# Mutating a nanobody against a bacterial SH3 domain-containing protein

The target is an SH3 domain-containing protein from bacteria: MALPALAYGSDSGTVYCGTNDVAVRHRTYDYTVIQVPSGTTIDTRNYASYTTSTTTTLISGTKTWRVLSWEGGVDASATYGFCWGN

The starting nanobody, numbered sequentially rather than by an antibody scheme: EVQLVESGGGLVQPGGSLRLSCAASGRSFSTAIMGWFRQAPGKGRELVASIDGSGTYIYYPDSVEGRFTISRDNAKRMVYLQMNSLRAEDTAVYYCAADVEIAPGDYEDYWGQGTQVTVSS

Predicted starting complex, target first:
């Protein structure tokens, strides 16, 4: 049922924000690494249970993003990059 | 195409120390997220340390916090795990792991073959 989505240990993509800042919404469990652009870690979280949260940045333009959680996993249906106002 | 080779495992008494090394070959070491996992017989694989490419973001679970230290040397393409105050429950095969960007937007996880650590009186 939901286990295949919960078994994904990472998710990534590209967001096209122009002059707006990049943000990453993520739903993960356990130790989580958030990268913007991909390869550059900008935030980490450590959740006791699956938790949805957002990491905002001061990085604009077209950027890749990546979320990794080796042990707990990443809910890909609730994890994505988006553009944050300001 | 990325290879990870662990070394430094062995037999040690409780309270002792070991330093594990992981030599990485192949692409993109300096940006890879590196980690050490362990697996005891009959148990699942467990993350015991993680370090990002810059060395700024480091993680340990409570079971090893204060006793284990991960570090990396990007120039030498090495990752280390210093294990102090070892306990019997630390007995496991220890694996080096890497999360590597192999193409834009494409990632693969690579694993070493493991090194045995045995803590026994």
């Amino acid at each position: 049922m939901a286990l295949p989505a919960l078994a994904y240990g990472s998710d990534s993509g590209t967001v096209y924000c122009g002059t707006n800042d990049v943000a990453v919404r993520h739903r993960t469990y356990d130790y989580t690494v958030i990268q913007v652009p991909s390869g550059t870690t900008i935030d980490t979280r450590n959740y006791a249970s699956y938790t949805t949260s957002t990491t905002t940045t001061l990085i604009s333009g077209t950027k890749t993003w990546r979320v990794l959680s080796w042990e707990g996993g990443v809910d890909a249906s609730a994890t994505y990059g988006f553009c944050w106002g300001n | 195409e990325v290879q990870l080779v662990e070394s430094g495992g062995g037999l040690v008494q409780p309270g002792g120390s070991l330093r594990l090394s992981c030599a990485a070959s192949g692409r993109s070491f300096s940006t890879a997220i590196m980690g050490w996992f362990r697996q005891a017989p009959g148990k699942g694989r467990e993350l015991v340390a993680s370090i990002d490419g810059s060395g700024t973001y480091i993680y340990y679970p409570d079971s090893v916090e204060g006793r284990f230290t991960i570090s990396r040397d990007n120039a030498k393409r090495m990752v280390y795990l210093q294990m102090n105050s070892l306990r019997a429950e630390d007995t496991a095969v220890y694996y080096c792991a890497a999360d590597v960007e192999i193409a834009p937007g494409d990632y693969e996880d690579y694993w070493g073959q493991g090194t045995q650590v045995t803590v026994s009186s």

All structures and effects on binding described here are computed predictions, not laboratory measurements.

## Position 57 in CDR2

What happens when the nanobody's CDR2 takes the mutation Y57L?

Result: Predicted binding is much weaker. Y57 lies against the target's T41, I42, D43 and T44 and donates a hydrogen bond to the I42 backbone, whereas the leucine variant finds no reliable placement on the target. Leucine keeps hydrophobic bulk but has neither the flat ring nor the hydroxyl, so either could be what is missed.

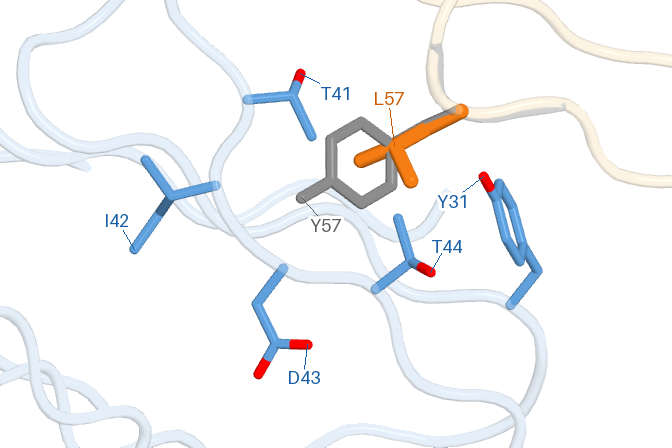
Y57L overlaid on the earlier pose, with the old side chain gray, the new one orange and target residues Y31 and T41 to T44 blue. Dashes in these pictures mark polar contacts in a single prediction; a bond that most other predictions lack is treated as absent in the text.

How does a polar side chain fare in the same place, with Y57Q?

Result: This variant also has far weaker predicted binding, and its position on the target is uncertain. Glutamine can donate hydrogen bonds, but its flexible chain probably cannot cover the target's T41 to T44 strand as a ring does.

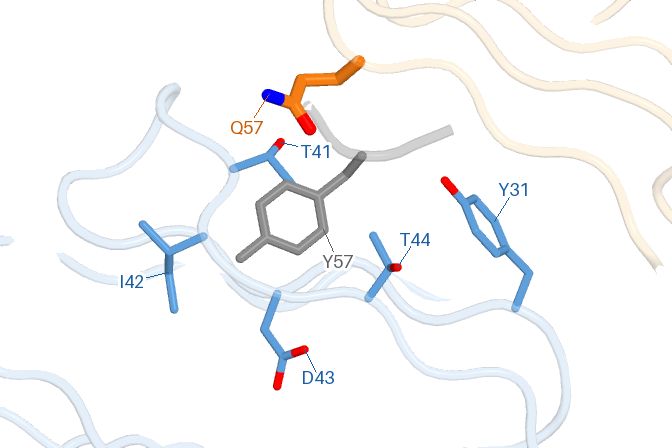
Y57Q beside the target's Y31 and T41 to T44.

## CDR3 and CDR2

What do D99L and Y107Q, both in CDR3, do together?

Result: The pair makes predicted binding much weaker. In the starting design, D99 forms a salt bridge with the target's R66 and touches L68 and W70, while Y107 rests on the target's S38 and R66. No dependable complex emerges after the change. Losing the charge pair is a plausible cause, but this variant cannot separate the two mutations.

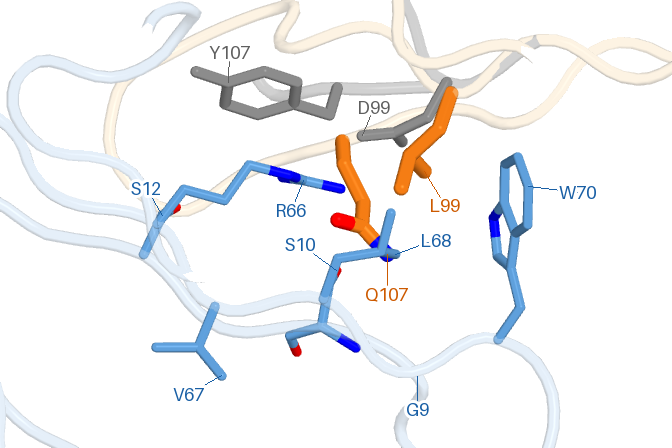
D99L and Y107Q overlaid on the earlier pose, near the target's R66, L68 and W70.

What about D52Y in CDR2 combined with Y107F in CDR3?

Result: Predicted binding is far weaker, with no trustworthy pose. D52 sits against the target's T41, where a tyrosine may be too large. Y107F keeps the ring that meets the target's S38 and R66 but removes its hydroxyl. Either mutation could be responsible.

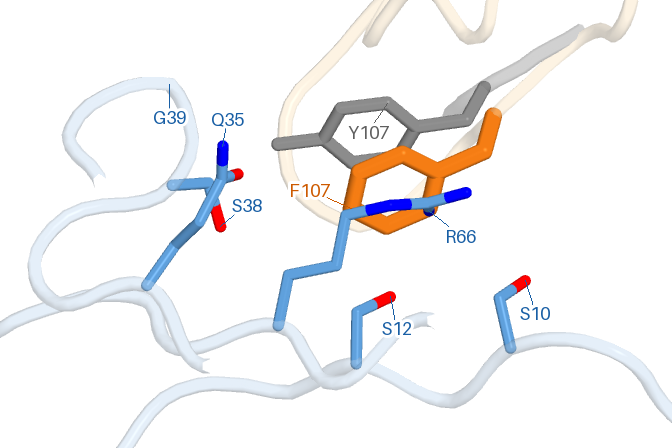
Y107F overlaid on the earlier pose, near the target's S38, G39 and R66.

How does the design respond to S50P and I58F, both in CDR2?

Result: Much weaker binding is predicted. S50 only grazes the target's Y31 and W70, and I58 has no lasting contact, yet the variant cannot be placed reliably. The contacts do not explain this, although proline restricts the backbone and might distort CDR2.

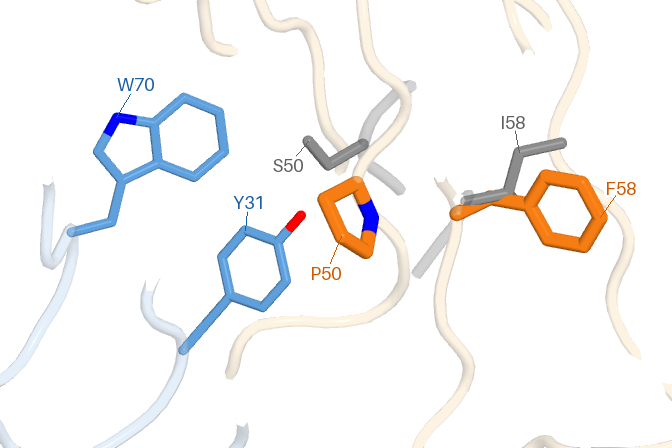
S50P and I58F with the target's Y31 and W70.

## CDR1 and CDR2

What is the effect of T31S in the nanobody's CDR1?

Result: Predicted binding is essentially unchanged. Threonine and serine both just brush the target's G39, so the methyl group that distinguishes them appears to contribute little. The starting sequence remains the best design so far.

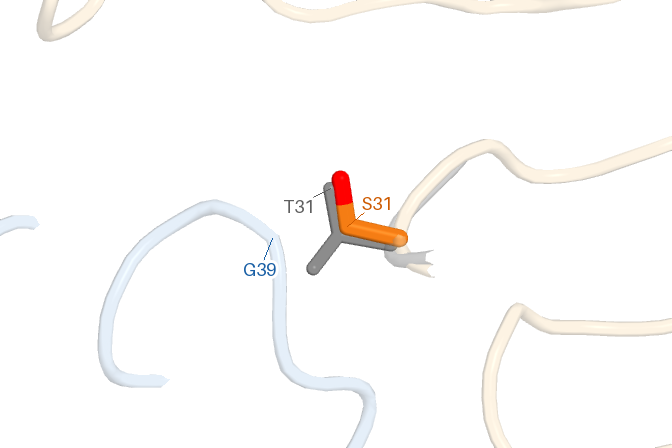
T31S next to the target's G39.

What follows from G35R, at the end of CDR1?

Result: The variant is predicted to bind much more weakly and has no settled pose. G35 makes only faint contact with the target's W70. Having no side chain, glycine may leave room for that ring, whereas arginine would bring bulk and charge to a largely hydrophobic spot.

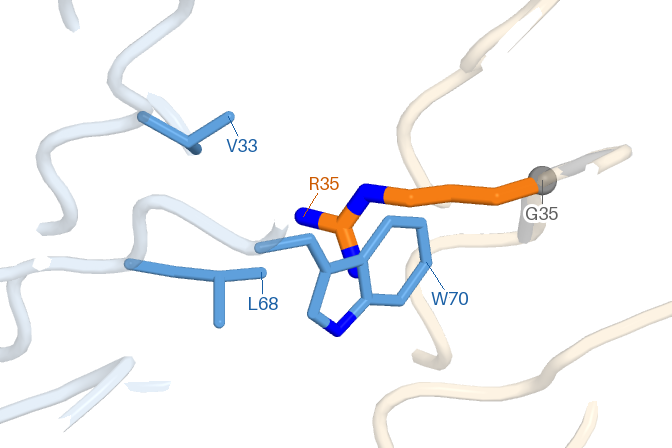
G35R overlaid on the earlier pose, near the target's V33, L68 and W70.

What does D52T do by itself in CDR2?

Result: It leaves predicted binding far weaker. The aspartate lies against the target's T41, and with threonine the complex is no longer modelled with confidence. That modest contact does not account for so large a loss. Aspartate may help shape the loop, which would also fit the variant containing D52Y.

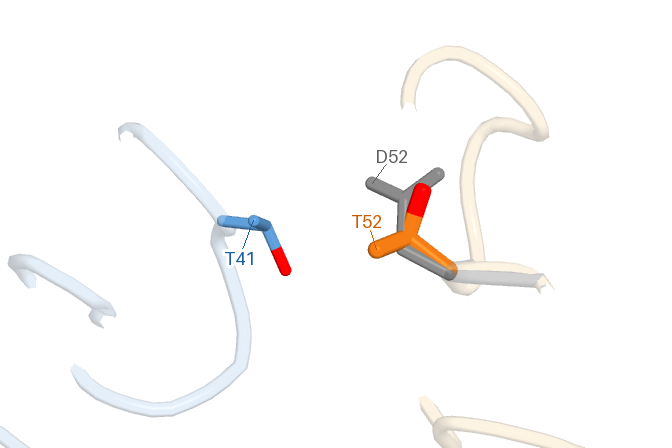
D52T overlaid on the earlier pose, beside the target's T41.

And I58S, further along CDR2?

Result: Here too, predicted binding is much weaker and the placement is unreliable. I58 has no persistent contact with the target, so the interface offers no direct explanation. Its side chain may support the loop that presents the nanobody's Y57 and Y59.

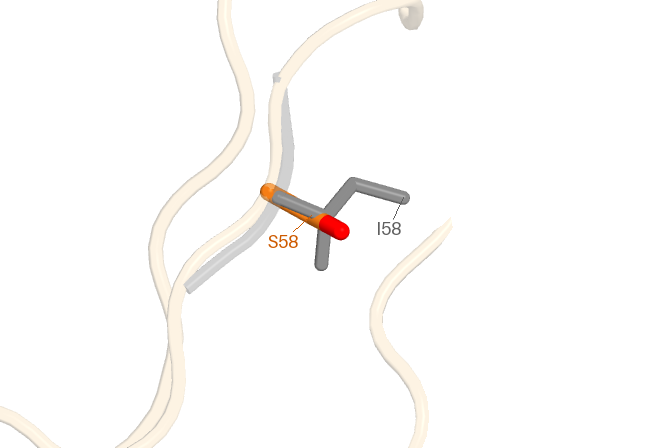
I58S, with no target residue close enough to be drawn.

Where do the CDR2 mutations D52V and Y57T lead when combined?

Result: They give far weaker predicted binding, without a credible pose. The variant replaces both the aspartate beside the target's T41 and the tyrosine that bonds to the target's I42. Each position has already proved sensitive alone, so neither mutation can be singled out.

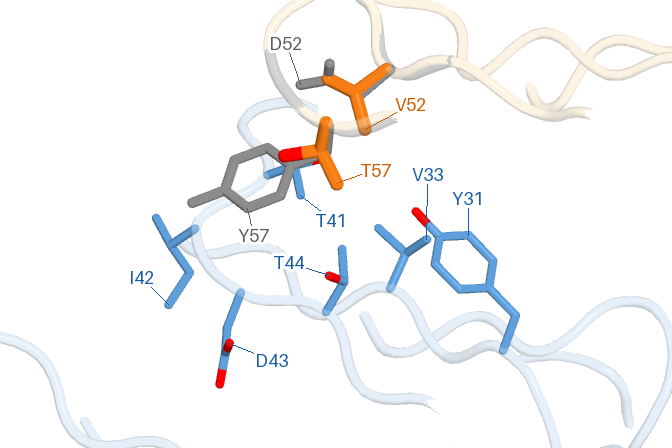
D52V and Y57T overlaid on the earlier pose, near the target's T41 to T44.

What comes of swapping one isomer for another in CDR1, with I33L?

Result: Predicted binding is stronger. I33 touches the target's V33 and W70, and leucine keeps those contacts while also reaching L68, which the nanobody's D99 stops touching. Leucine branches farther from the backbone, which probably suits the shape of this hydrophobic patch. I33L is carried forward in the best design so far.

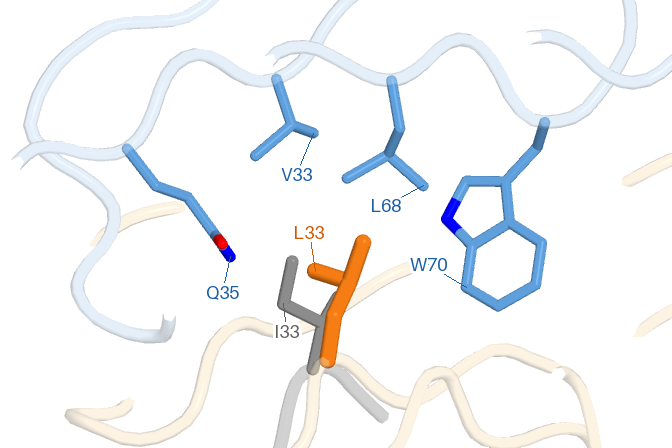
I33L among the target's V33, L68 and W70.

## Around the target's R66 and W70

With L33 in place, what does Y107Q do in CDR3?

Result: Stronger binding is predicted, and the mutation is kept. In the I33L design, Y107 touches the target's S38 and R66 and hydrogen bonds to the G39 backbone. Glutamine retains only the R66 contact, and the nanobody's D99 loses a hydrogen bond to the target's Y8. However, the nanobody's E101 and the backbone of its G105 now hydrogen bond to S38.

Removing the ring seems to let CDR3 settle differently against the target. This also points to D99L as the likelier problem in the earlier pair, although that variant lacked L33.

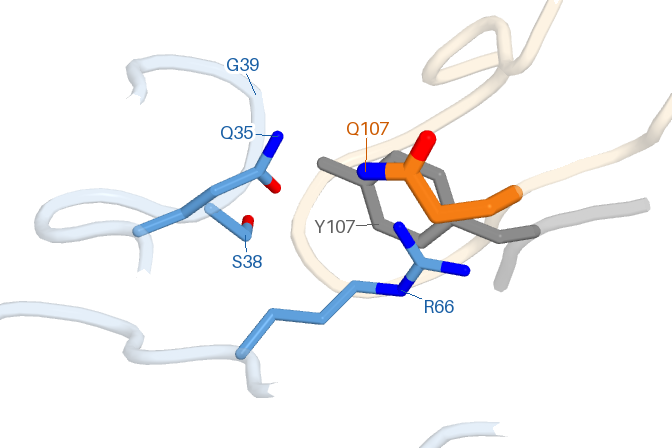
Y107Q near the target's S38, G39 and R66.

What happens with G35F in CDR1 and Y59L in CDR2?

Result: Predicted binding is much weaker than for the best design so far, and no pose is convincing. Phenylalanine could crowd the target's W70, as proposed for arginine at this position. Leucine meanwhile removes the aromatic ring that lies against the target's Y31. Their separate effects are unknown.

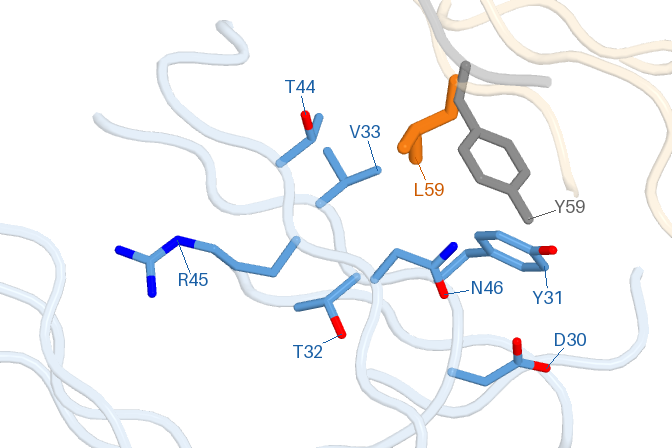
Y59L near the target's Y31, V33 and T44.

How does reversing a charge in CDR3, with D99R, play out?

Result: The reversal makes predicted binding far weaker. D99 pairs with the target's R66 and touches W70, while the arginine variant has no well-defined placement. Two positive side chains would be expected to repel here. Both replacements tried at position 99 remove the negative charge, which suggests that the salt bridge matters.

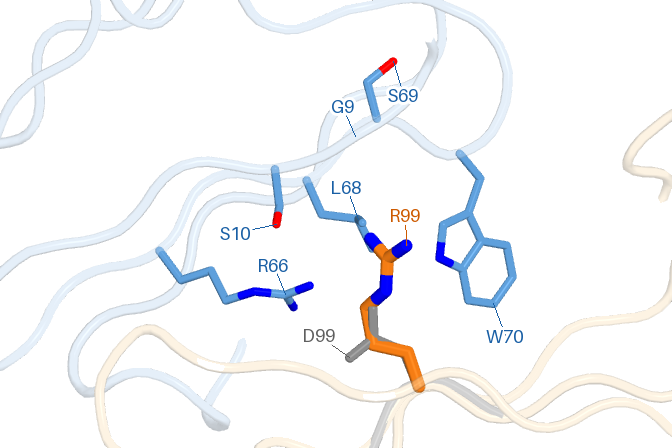
D99R overlaid on the earlier pose, near the target's R66, L68 and W70.

## The target strand from T41 to T44

What does removing a single hydroxyl in CDR2, with Y57F, do?

Result: Predicted binding is weaker, though the loss is smaller than with the earlier replacements here. Phenylalanine still covers the target's T41 to T44 but cannot hydrogen bond to the I42 backbone. In CDR3, E101 and G105 also lose their hydrogen bonds to the target's S38, while Q107 gains one to R66. The ring appears sufficient to hold the pose, with the hydroxyl adding to the fit.

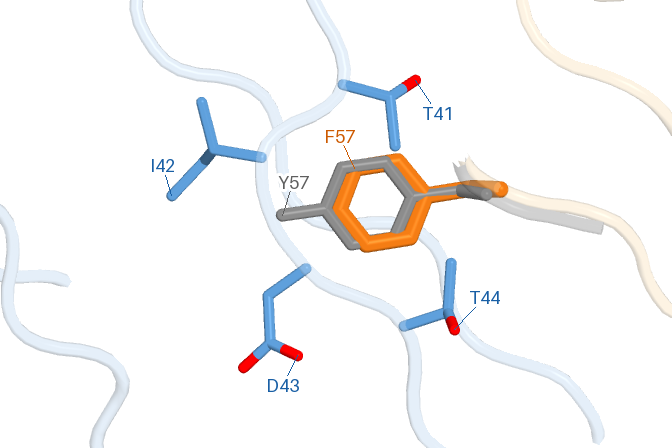
Y57F against the target's T41 to T44.

What about a small, branched side chain there, with Y57V?

Result: Much weaker binding is predicted, and the pose becomes uncertain. Valine is probably too short to span the target's T41 to T44, and its side chain offers no hydrogen bond to I42.

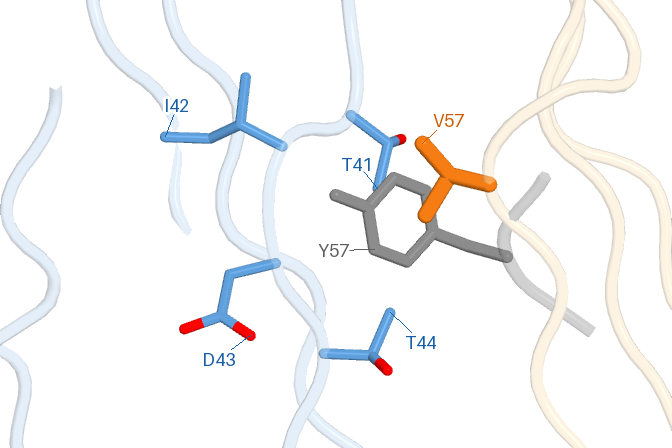
Y57V beside the target's T41 to T44.

How does Y57L fare now that the nanobody carries L33 and Q107?

Result: Once again predicted binding is far weaker, with no reliable placement. The gains elsewhere do not make up for losing tyrosine's packing and its hydrogen bond to the target's I42. Among the replacements tried, only the aromatic one preserves a well-defined complex.

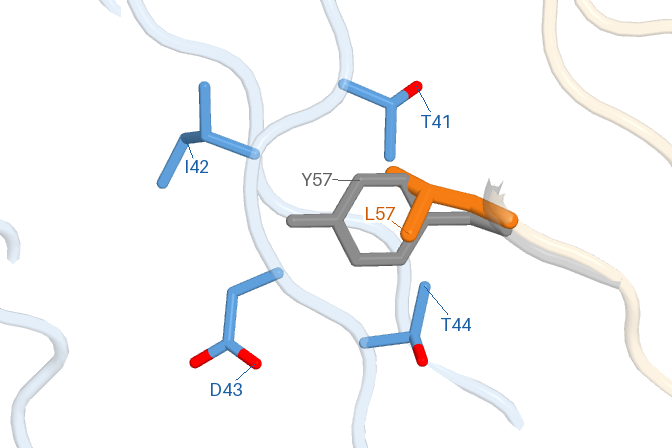
Y57L overlaid on the earlier pose, beside the target's T41 to T44.

## Positions 105 and 109 in CDR3

What do G105N and D109V do together?

Result: The pair makes predicted binding stronger and is kept. G105 had a backbone hydrogen bond to the target's S38, whereas asparagine meets the target's G13 and T64 and hydrogen bonds to T14. D109, which bonded to the target's W70 at the start, has no lasting contact by this stage, and valine in its place rests on the target's Y8.

Elsewhere, the nanobody's framework R45 gains a hydrogen bond to the target's P4 backbone and a contact with L6, and its A97 meets the target's W70. An amide plausibly suits the threonine-rich surface and valine the aromatic ring, but neither mutation can be credited alone.

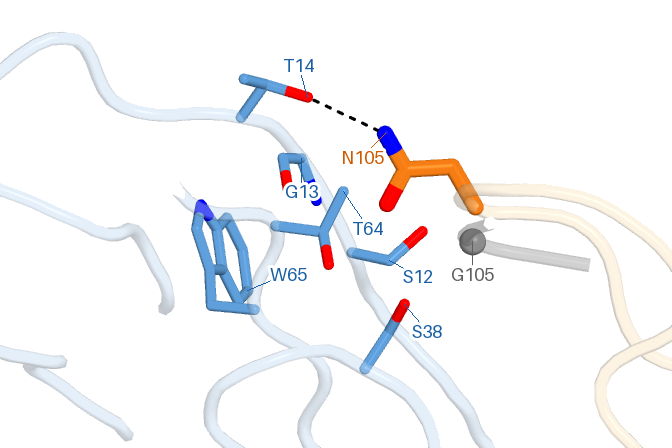
G105N near the target's G13, T14, S38 and T64.

## What this target wants from a binder

The best design overall carries I33L, G105N, Y107Q and D109V. It has a confidently modelled interface and much stronger predicted binding than the start.

Its sequence is: EVQLVESGGGLVQPGGSLRLSCAASGRSFSTALMGWFRQAPGKGRELVASIDGSGTYIYYPDSVEGRFTISRDNAKRMVYLQMNSLRAEDTAVYYCAADVEIAPNDQEVYWGQGTQVTVSS

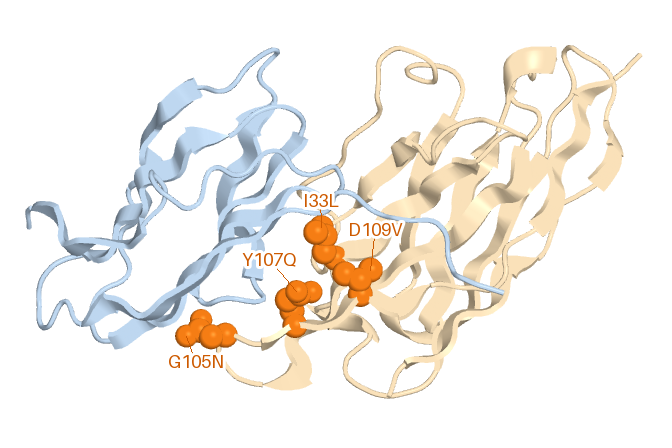
The whole final complex, with the target pale blue, the nanobody pale orange and the side chains that differ from the start as orange spheres.

The predictions favor tyrosine at nanobody position 57, with its ring along the target's T41 to T44 and its hydroxyl bonded to the I42 backbone. They also favor aspartate at 99, opposite the target's R66, and leucine at 33, against the target's V33, L68 and W70. The nanobody's F37, L47 and A97 complete the hydrophobic setting around W70, and its Y59 meets the target's Y31.

In CDR3, glutamine is preferred to tyrosine at 107, ending up against the target's Y8 and R66 while the nanobody's E101 bonds to S38. Asparagine at 105 and valine at 109 are favored as a pair. Framework residues Q39, R45, Y95 and W111 contact the target's N-terminal stretch from L3 to L6, though none was varied.

The predictions argue against non-aromatic residues at nanobody position 57, a positive charge at 99 and, probably, bulky side chains at 35. They also favor leaving D52 and I58 alone, since a residue can matter to predicted binding even when it makes little or no contact with the target.